The target is DNA polymerase III subunit chi from Alteromonas.

Target sequence: MPQVVFYQLVDSDNGVTAKASRLIADAYANKQKISVLCDTKAQAEQVDELLWQLPADRFVPHNLYGEGPPSGTPVEICWQPQQVARRQMVVNVGSGMIPSPNNHRKIIDFVPVDEKAKQAARVRYKNYQQAGCSMQFQSASS

Starting binder: MRDILRYVRKFERRVEGEYDTDFFDEVYEVVRDGDVRSLGEVLRRLAKEFDVPLVRDFLEYLLKLLSR

The predicted pose of the binder on its target:
């Protein structure tokens, strides 16, 4: 049964792509293979660019879907649901639900600062819960 | 080979001011000459010479790109 963790964002996070990129780098340091789902290729390219900079002391091998070495990398960045491979962890930067949540051990999602995006996150939370996922929430003060 | 140069330039911008990147001059020369076997040997040697995890991680990534 997949674990879904929603992270509450604050303004100091500099948006969802910056927060997600830091979480991705941490997961890579813990030897996780990661898929990232974005809403658009432009958003995926933002994550790609941030991973060239983060973390400060390591280079996280990563690729946009359809690119990279033949053996793949530990971080594959997608912008269409059908591009998401079976990996231990999926980080949802986008506004839609991760497809087939049972394909993953852990799903990372976010509660953005923007009120419209918060409502979309609430819908995703309920959808994961109705799908039988184990739900967790990380407040900004944790 | 063309992707290699793009990534090396991008990595240089990231580490500019923290590390001396003159060691990439040899990479540029070998790529310019189109010698894929020499490029793999150069990258492996550089990865051993630099005991800086950031640089080693990047050089290992380049080596995986060459295995295509």
């Amino acid at each position: 049964m997949p674990q879904v963790v929603f992270y509450q964002l604050v303004d100091s996070d500099n948006g969802v792509t910056a927060k997600a990129s830091r979480l991705i780098a941490d997961a890579y340091a813990n030897k996780q293979k990661i898929s990232v789902l974005c809403d658009t290729k432009a958003q995926a390219e933002q994550v790609d660019e941030l991973l060239w900079q983060l973390p400060a002391d390591r280079f996280v091998p990563h690729n946009l879907y359809g690119e990279g070495p033949p053996s793949g990398t530990p971080v594959e960045i997608c912008w269409q649901p059908q591009q998401v491979a079976r990996r231990q962890m999926v980080v949802n930067v986008g506004s839609g639900m991760i497809p087939s949540p049972n394909n993953h051990r852990k799903i990372i999602d976010f509660v953005p600062v923007d009120e419209k995006a918060k409502q979309a996150a609430r819908v995703r939370y309920k959808n994961y819960q109705q799908a039988g996922c184990s739900m967790q929430f990380q407040s900004a003060s944790s | 080979m063309r992707d290699i140069l793009r990534y090396v330039r991008k990595f240089e911008r990231r580490v500019e001011g923290e590390y001396d990147t003159d060691f990439f001059d040899e990479v540029y020369e070998v790529v310019r000459d189109g010698d894929v076997r020499s490029l793999g040997e150069v990258l492996r040697r550089l990865a051993k010479e630099f005991d800086v995890p950031l640089v080693r991680d990047f050089l290992e990534y380049l080596l995986k790109l060459l295995s295509r």

Every structure here is predicted, and every verdict on binding comes from scoring those modelled interfaces, not from measurement.

What does R14D+L54E+Y61K do to the starting binder? The variant is predicted to bind far more weakly, with no reliable placement on the target. In the parent, the best design so far, binder Arg14 hydrogen-bonds to the backbone of target Trp52, Pro55, Ala56 and Arg58, while binder Leu54 and Tyr61 rest on target Phe59. Aspartate cannot donate those bonds, and two new charges probably suit that aromatic surface poorly.

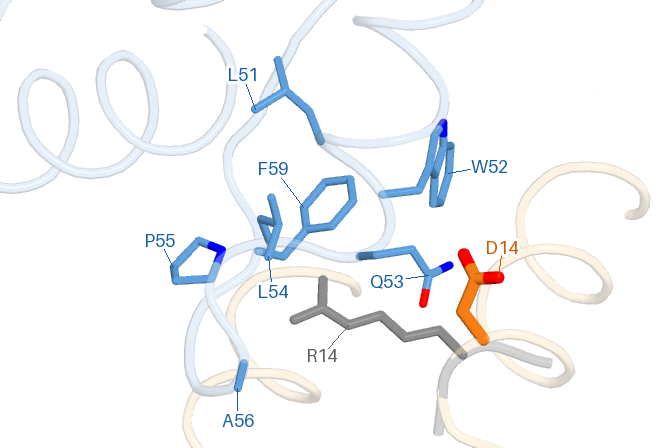
R14D laid onto the parent's pose near target Trp52, Pro55 and Ala56, with the old side chain gray, the new one orange and target residues blue. Each close-up shows one of several predicted models, with close polar atoms joined by dashes; the text counts only contacts that most of the models share.

How does R13E+R14K compare? Predicted affinity is lower. Binder Lys14 still bonds to the target backbone, trading Ala56 for Gln53, but binder Glu13 brings a negative charge close to target Glu49, and binder Asp57 loses its hold on target Phe59. Either repulsion or the altered bonding could be responsible.

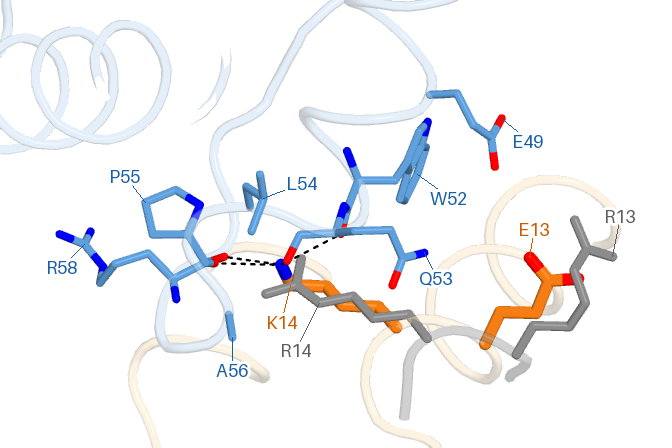
R13E+R14K beside target Glu49, Trp52 and Gln53.

And Y7L+R14E+S67L? The calculation strongly disfavors it and finds no dependable pose. Binder Tyr7 loses the ring that lay against target Trp52, and an acid again replaces binder Arg14, plausibly a poor partner for backbone carbonyl oxygens. Binder Ser67 only grazed target Pro70.

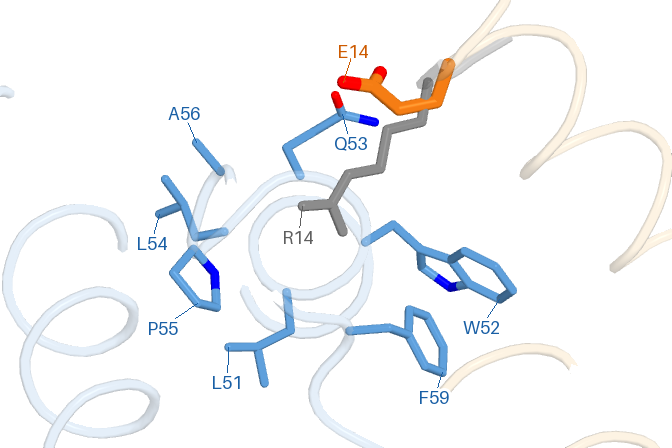
R14E laid onto the parent's pose near target Trp52, Pro55 and Ala56.

What happens with D3F+F58L+Y61F? It is far superior by the score and becomes the parent. Where binder Asp3 had no stable contact, Phe3 covers target Gly68, Pro69 and Pro70. The pose shifts: binder Leu58 keeps target Phe59 but leaves Trp52, and binder Phe61 moves from target Phe59 and Pro69 to Pro61 and Thr73.

Binder Arg6 and Tyr7 gain hydrogen bonds to the backbone of target Glu67 and His62, respectively, and binder Phe11 reaches target Phe59. Aromatic rings stack well on prolines, which may explain the gain, though no single edit can take the credit.

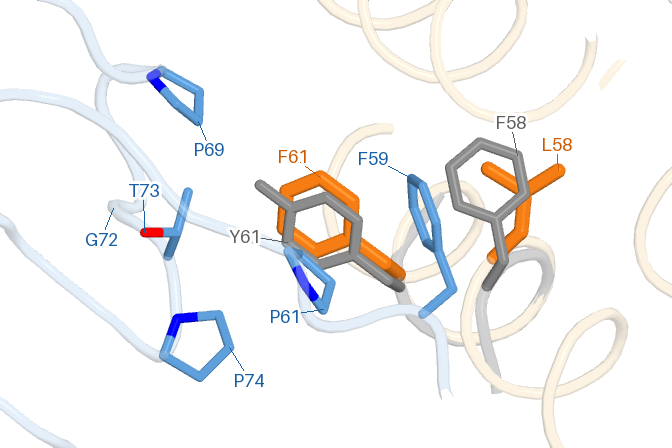
F58L+Y61F near target Phe59, Pro61 and Thr73, with the earlier binder laid onto the variant's pose.

Where does F3Y+D57K lead? It is predicted to weaken binding greatly, and the pose becomes uncertain. In the parent, binder Asp57 forms a salt bridge with target Arg58 and hydrogen-bonds to target Tyr28 and the Phe59 backbone. Lysine would face that arginine with a like charge, a likely cost alongside any from the hydroxyl added to binder Phe3.

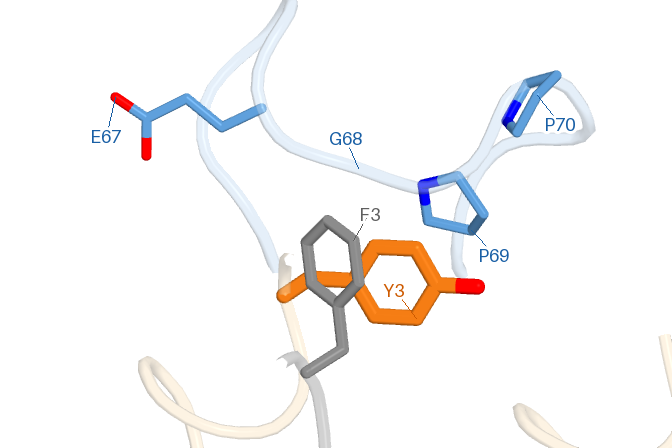
F3Y beside target Gly68, Pro69 and Pro70.

What about F11Y+R14Y+L54F? Predicted affinity falls sharply, and no credible complex emerges. Binder Phe11 and Leu54 both touch target Phe59, so larger replacements may crowd it. Tyrosine also seems unlikely to reproduce the fan of hydrogen bonds from binder Arg14.

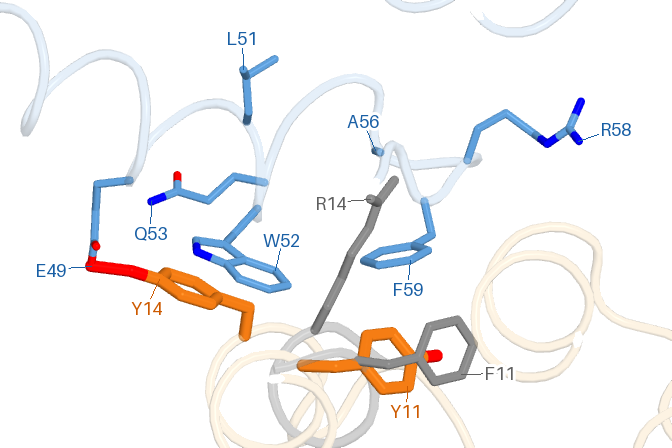
F11Y+R14Y near target Trp52, Arg58 and Phe59.

How does K10I+F61I fare? It is far inferior by the score, without a trustworthy pose. Binder Lys10 lay along target Trp52, and binder Phe61 against target Pro61 and Thr73. Short, branched isoleucine may lack the reach for either job.

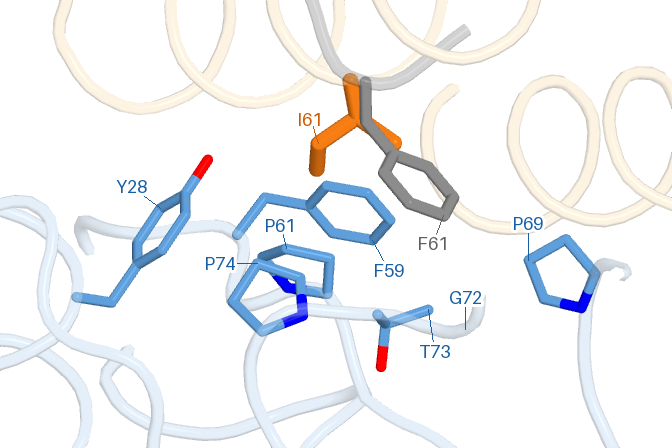
F61I near target Pro61, Thr73 and Pro74.

What follows from R6A+Y7F+F11Q? Binding is predicted to be much weaker, and the model cannot place the binder reliably. The edits remove the groups that bonded to target Glu67 and His62, and put a polar amide where binder Phe11 met target Phe59. The losses may add up.

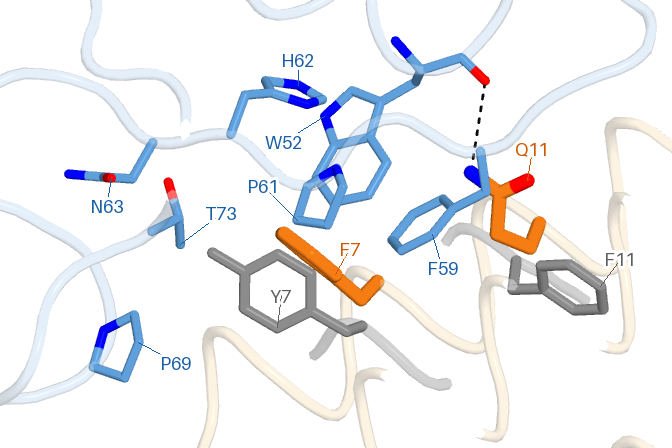
Y7F+F11Q near target Trp52, Phe59 and His62.

And if the edits are F3Y+F11I+D57L? This variant is heavily disfavored by the calculation, with no settled pose. Leucine approximates the shape of binder Asp57 but cannot pair with target Arg58 or Tyr28, suggesting that polarity matters here. However, binder Phe3 and Phe11 change too.

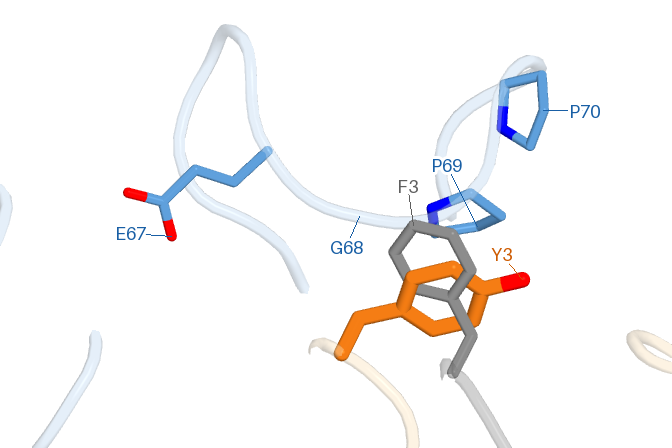
F3Y against target Gly68, Pro69 and Pro70.

What does K10W+P53V+L58W bring? Predicted affinity is far lower, and the binder's position is unresolved. Binder Lys10 and Leu58 rested on target Trp52 and Phe59, respectively, where two tryptophans may be too bulky. Binder Pro53 only brushed the target.

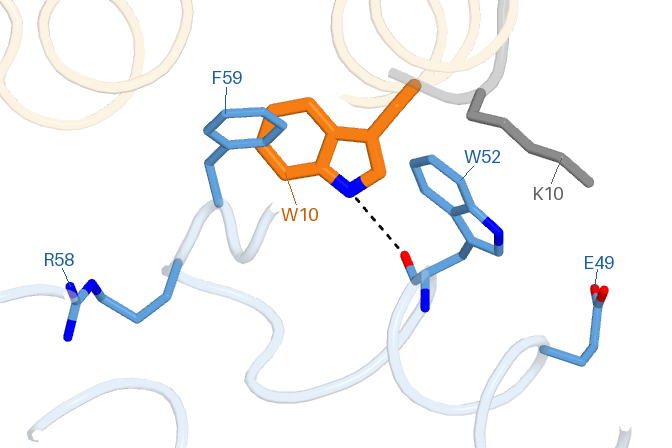
K10W near target Glu49, Trp52 and Phe59.

How is F3I+Y7F judged? It is predicted to bind much more weakly. Binder Ile3 touches only target Pro69, giving up Gly68 and Pro70. Binder Phe7 still meets target Trp52, Phe59 and Pro61 but cannot bond to His62, and binder Arg6 lets go of target Glu67. Thinner coverage of the proline-rich loop plausibly contributes.

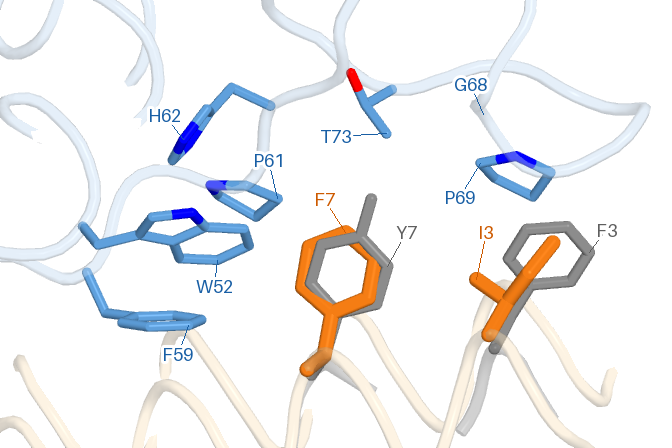
F3I+Y7F near target Trp52, His62 and Pro69.

What is the effect of K10L+L54M+D57E? The calculation goes strongly against it and yields no convincing pose. Glutamate keeps the charge of binder Asp57, but its extra carbon may misalign the bonds to target Tyr28, Arg58 and Phe59. Altered packing from binder positions 10 and 54 could matter as much.

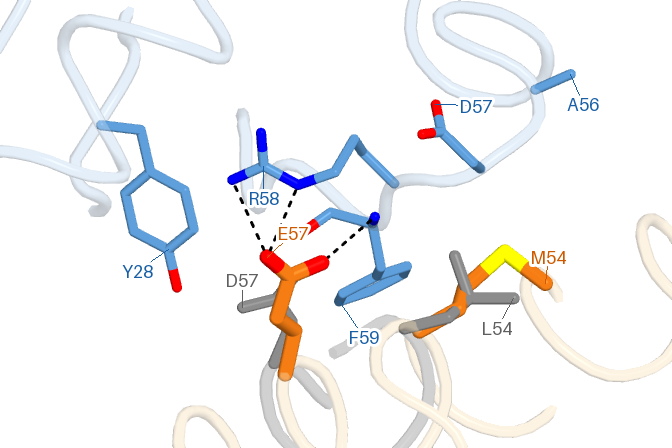
L54M+D57E beside target Tyr28, Arg58 and Phe59.

Where does F3I+Y7H+R14D land? It is far inferior by the score, with no reliable placement. The binder loses its ring over target Pro69, shortens the side chain reaching target His62, and gives up the hydrogen-bond donors of its own Arg14. Three anchors are probably disturbed at once.

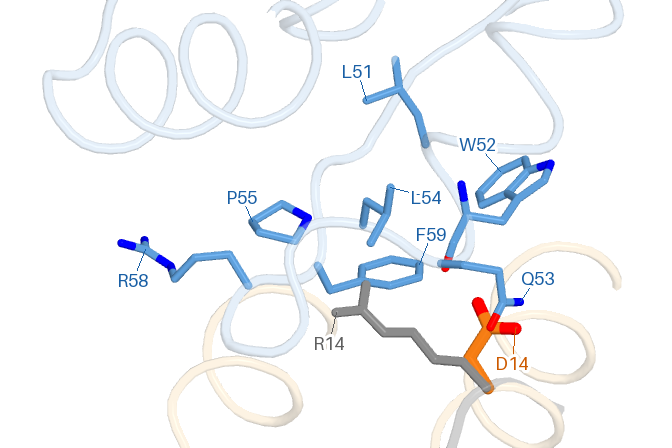
R14D laid onto the parent's pose near target Trp52, Pro55 and Arg58.

What comes of R6A+L54M+E60D? It is predicted to weaken binding. Binder Ala6 has no lasting contact, whereas Arg6 bonded to target Glu67. Binder Met54 keeps target Arg58 and Phe59 and adds target Asp57, while binder position 60 stays out of contact. Leaving position 6 without a partner is one possible cause.

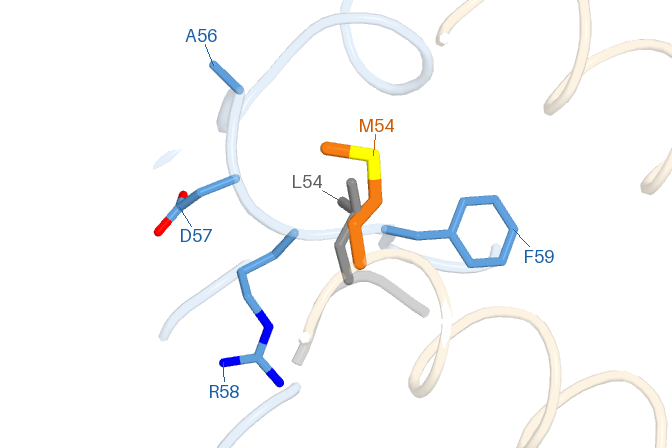
L54M beside target Asp57, Arg58 and Phe59.

What of F11L+R14P? Predicted affinity drops steeply, and no dependable pose remains. Proline offers none of binder Arg14's hydrogen bonds and may distort the binder's first helix. Leucine also removes the ring that binder Phe11 presented to target Phe59.

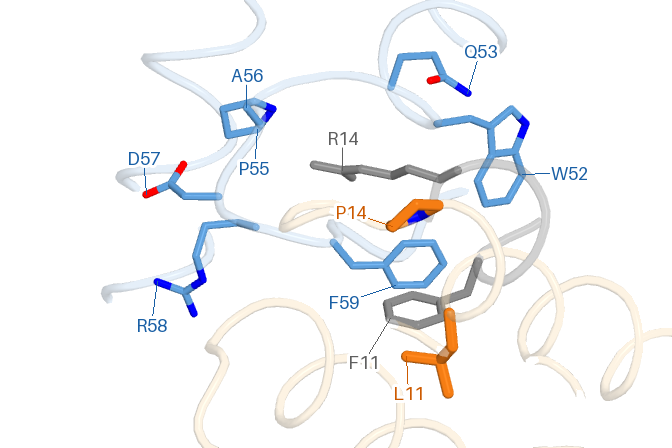
F11L+R14P laid onto the parent's pose near target Trp52, Pro55 and Phe59.

How does Y7F+F61A turn out? It is strongly disfavored by the calculation, which cannot settle on a pose. Binder Tyr7 loses the hydroxyl available to target His62, and alanine probably leaves a gap where binder Phe61 met target Pro61 and Thr73.

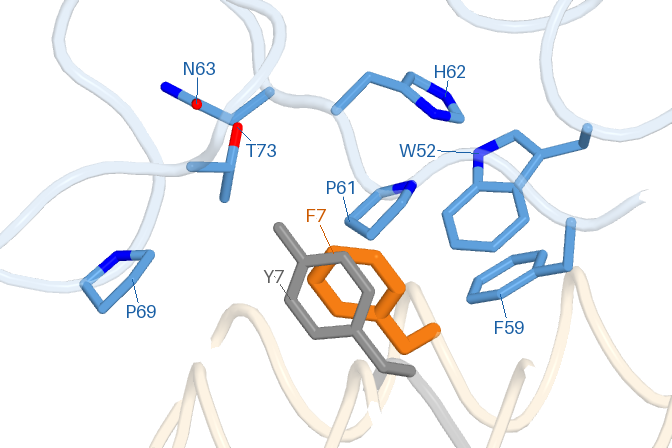
Y7F near target Trp52, Pro61 and His62.

What does R6K+R68Q change? The variant is predicted to bind more tightly and becomes the parent. Binder Lys6 lies against target Trp52 in place of the old bond to Glu67, so that bond appears dispensable. Where binder Arg68 had no stable partner, Gln68 touches and hydrogen-bonds to target Ser71, a natural match for an amide. Either new contact could help.

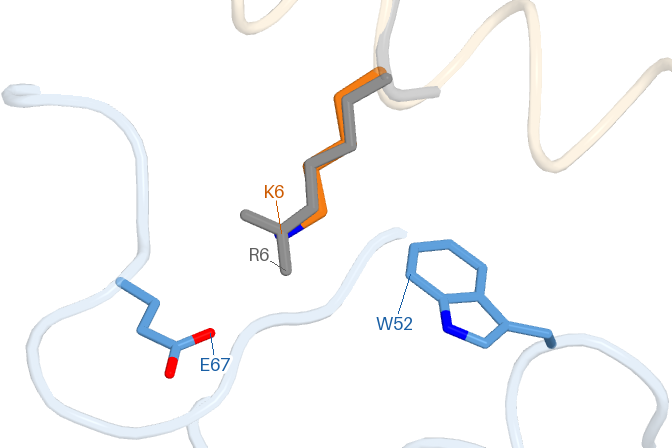
R6K with target Trp52 and Glu67.

How does Y7M+V30A+V52N compare? Predicted affinity is essentially unchanged, and the parent stays. Binder Met7 loses the bond to target His62 but nestles against target Trp52, Phe59 and Pro61, while binder positions 30 and 52 remain out of contact. Elsewhere, binder Lys10 gains a salt bridge to target Glu49 and binder Asp57 loses its bond to target Tyr28. Flexible packing may offset the missing hydroxyl, so the His62 bond does not look essential.

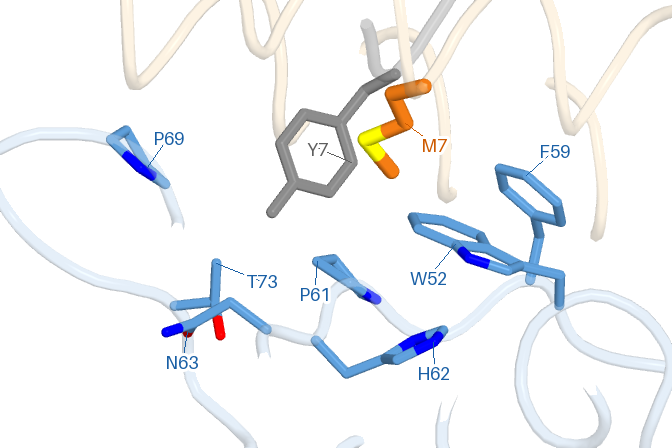
Y7M near target Trp52, Phe59, Pro61 and His62.

And L54I+L58F? It is predicted to bind far more weakly. Binder Ile54 still touches target Arg58 and Phe59, and binder Phe58 still touches target Phe59, so these contacts do not explain the drop. Binder Arg14 loses its bonds to target Gln53 and Pro55, and binder Lys6 leaves target Trp52, hinting that the new shapes disturb the wider fit.

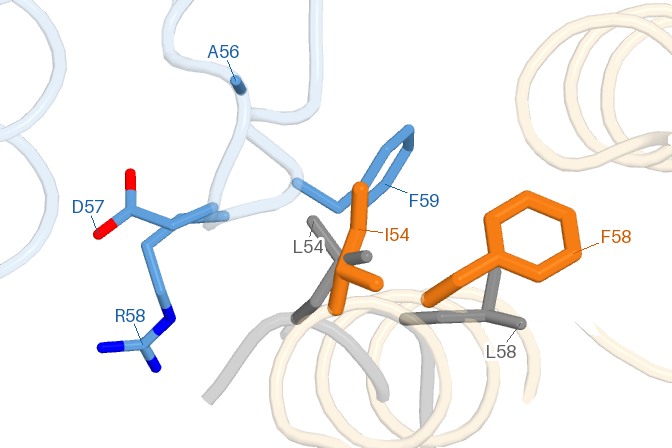
L54I+L58F beside target Arg58 and Phe59.

The best design overall carries D3F+R6K+F58L+Y61F+R68Q. It is far superior to the start by the score, and its interface is predicted with confidence.

Final binder: MRFILKYVRKFERRVEGEYDTDFFDEVYEVVRDGDVRSLGEVLRRLAKEFDVPLVRDLLEFLLKLLSQ

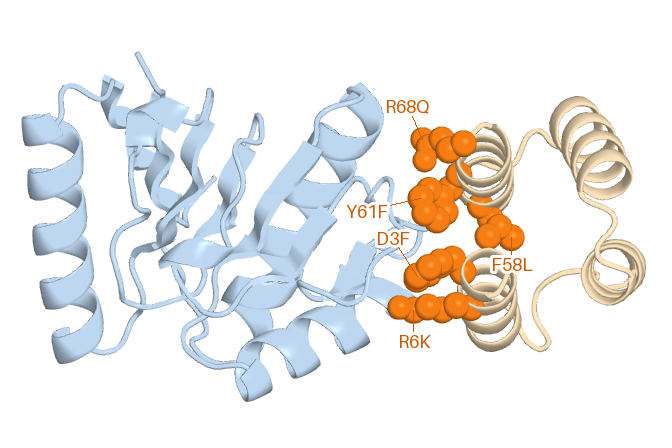
The final complex, with the target pale blue, the binder pale orange and side chains that differ from the start as orange spheres.

What, then, does this target want? The predictions favor two polar anchors: binder Arg14, donating hydrogen bonds to the target backbone from Trp52 to Arg58, and binder Asp57, engaging target Tyr28, Arg58 and Phe59. Around target Phe59 they favor binder Phe11, Leu54 and Leu58. Binder Phe3 and Phe61 supply flat, nonpolar faces for the target's prolines. Target Trp52 suits the long side chains of binder Lys6 and Lys10, with tyrosine or possibly methionine at binder position 7, and binder Gln68 offers an amide to target Ser71.

The predictions disfavor replacing either anchor, swapping out the binder's phenylalanines at 3, 11 and 61, adding bulk around target Phe59, and placing an acid near target Glu49. Because every variant combines edits, these preferences are inferred from patterns, and none is established for a residue alone.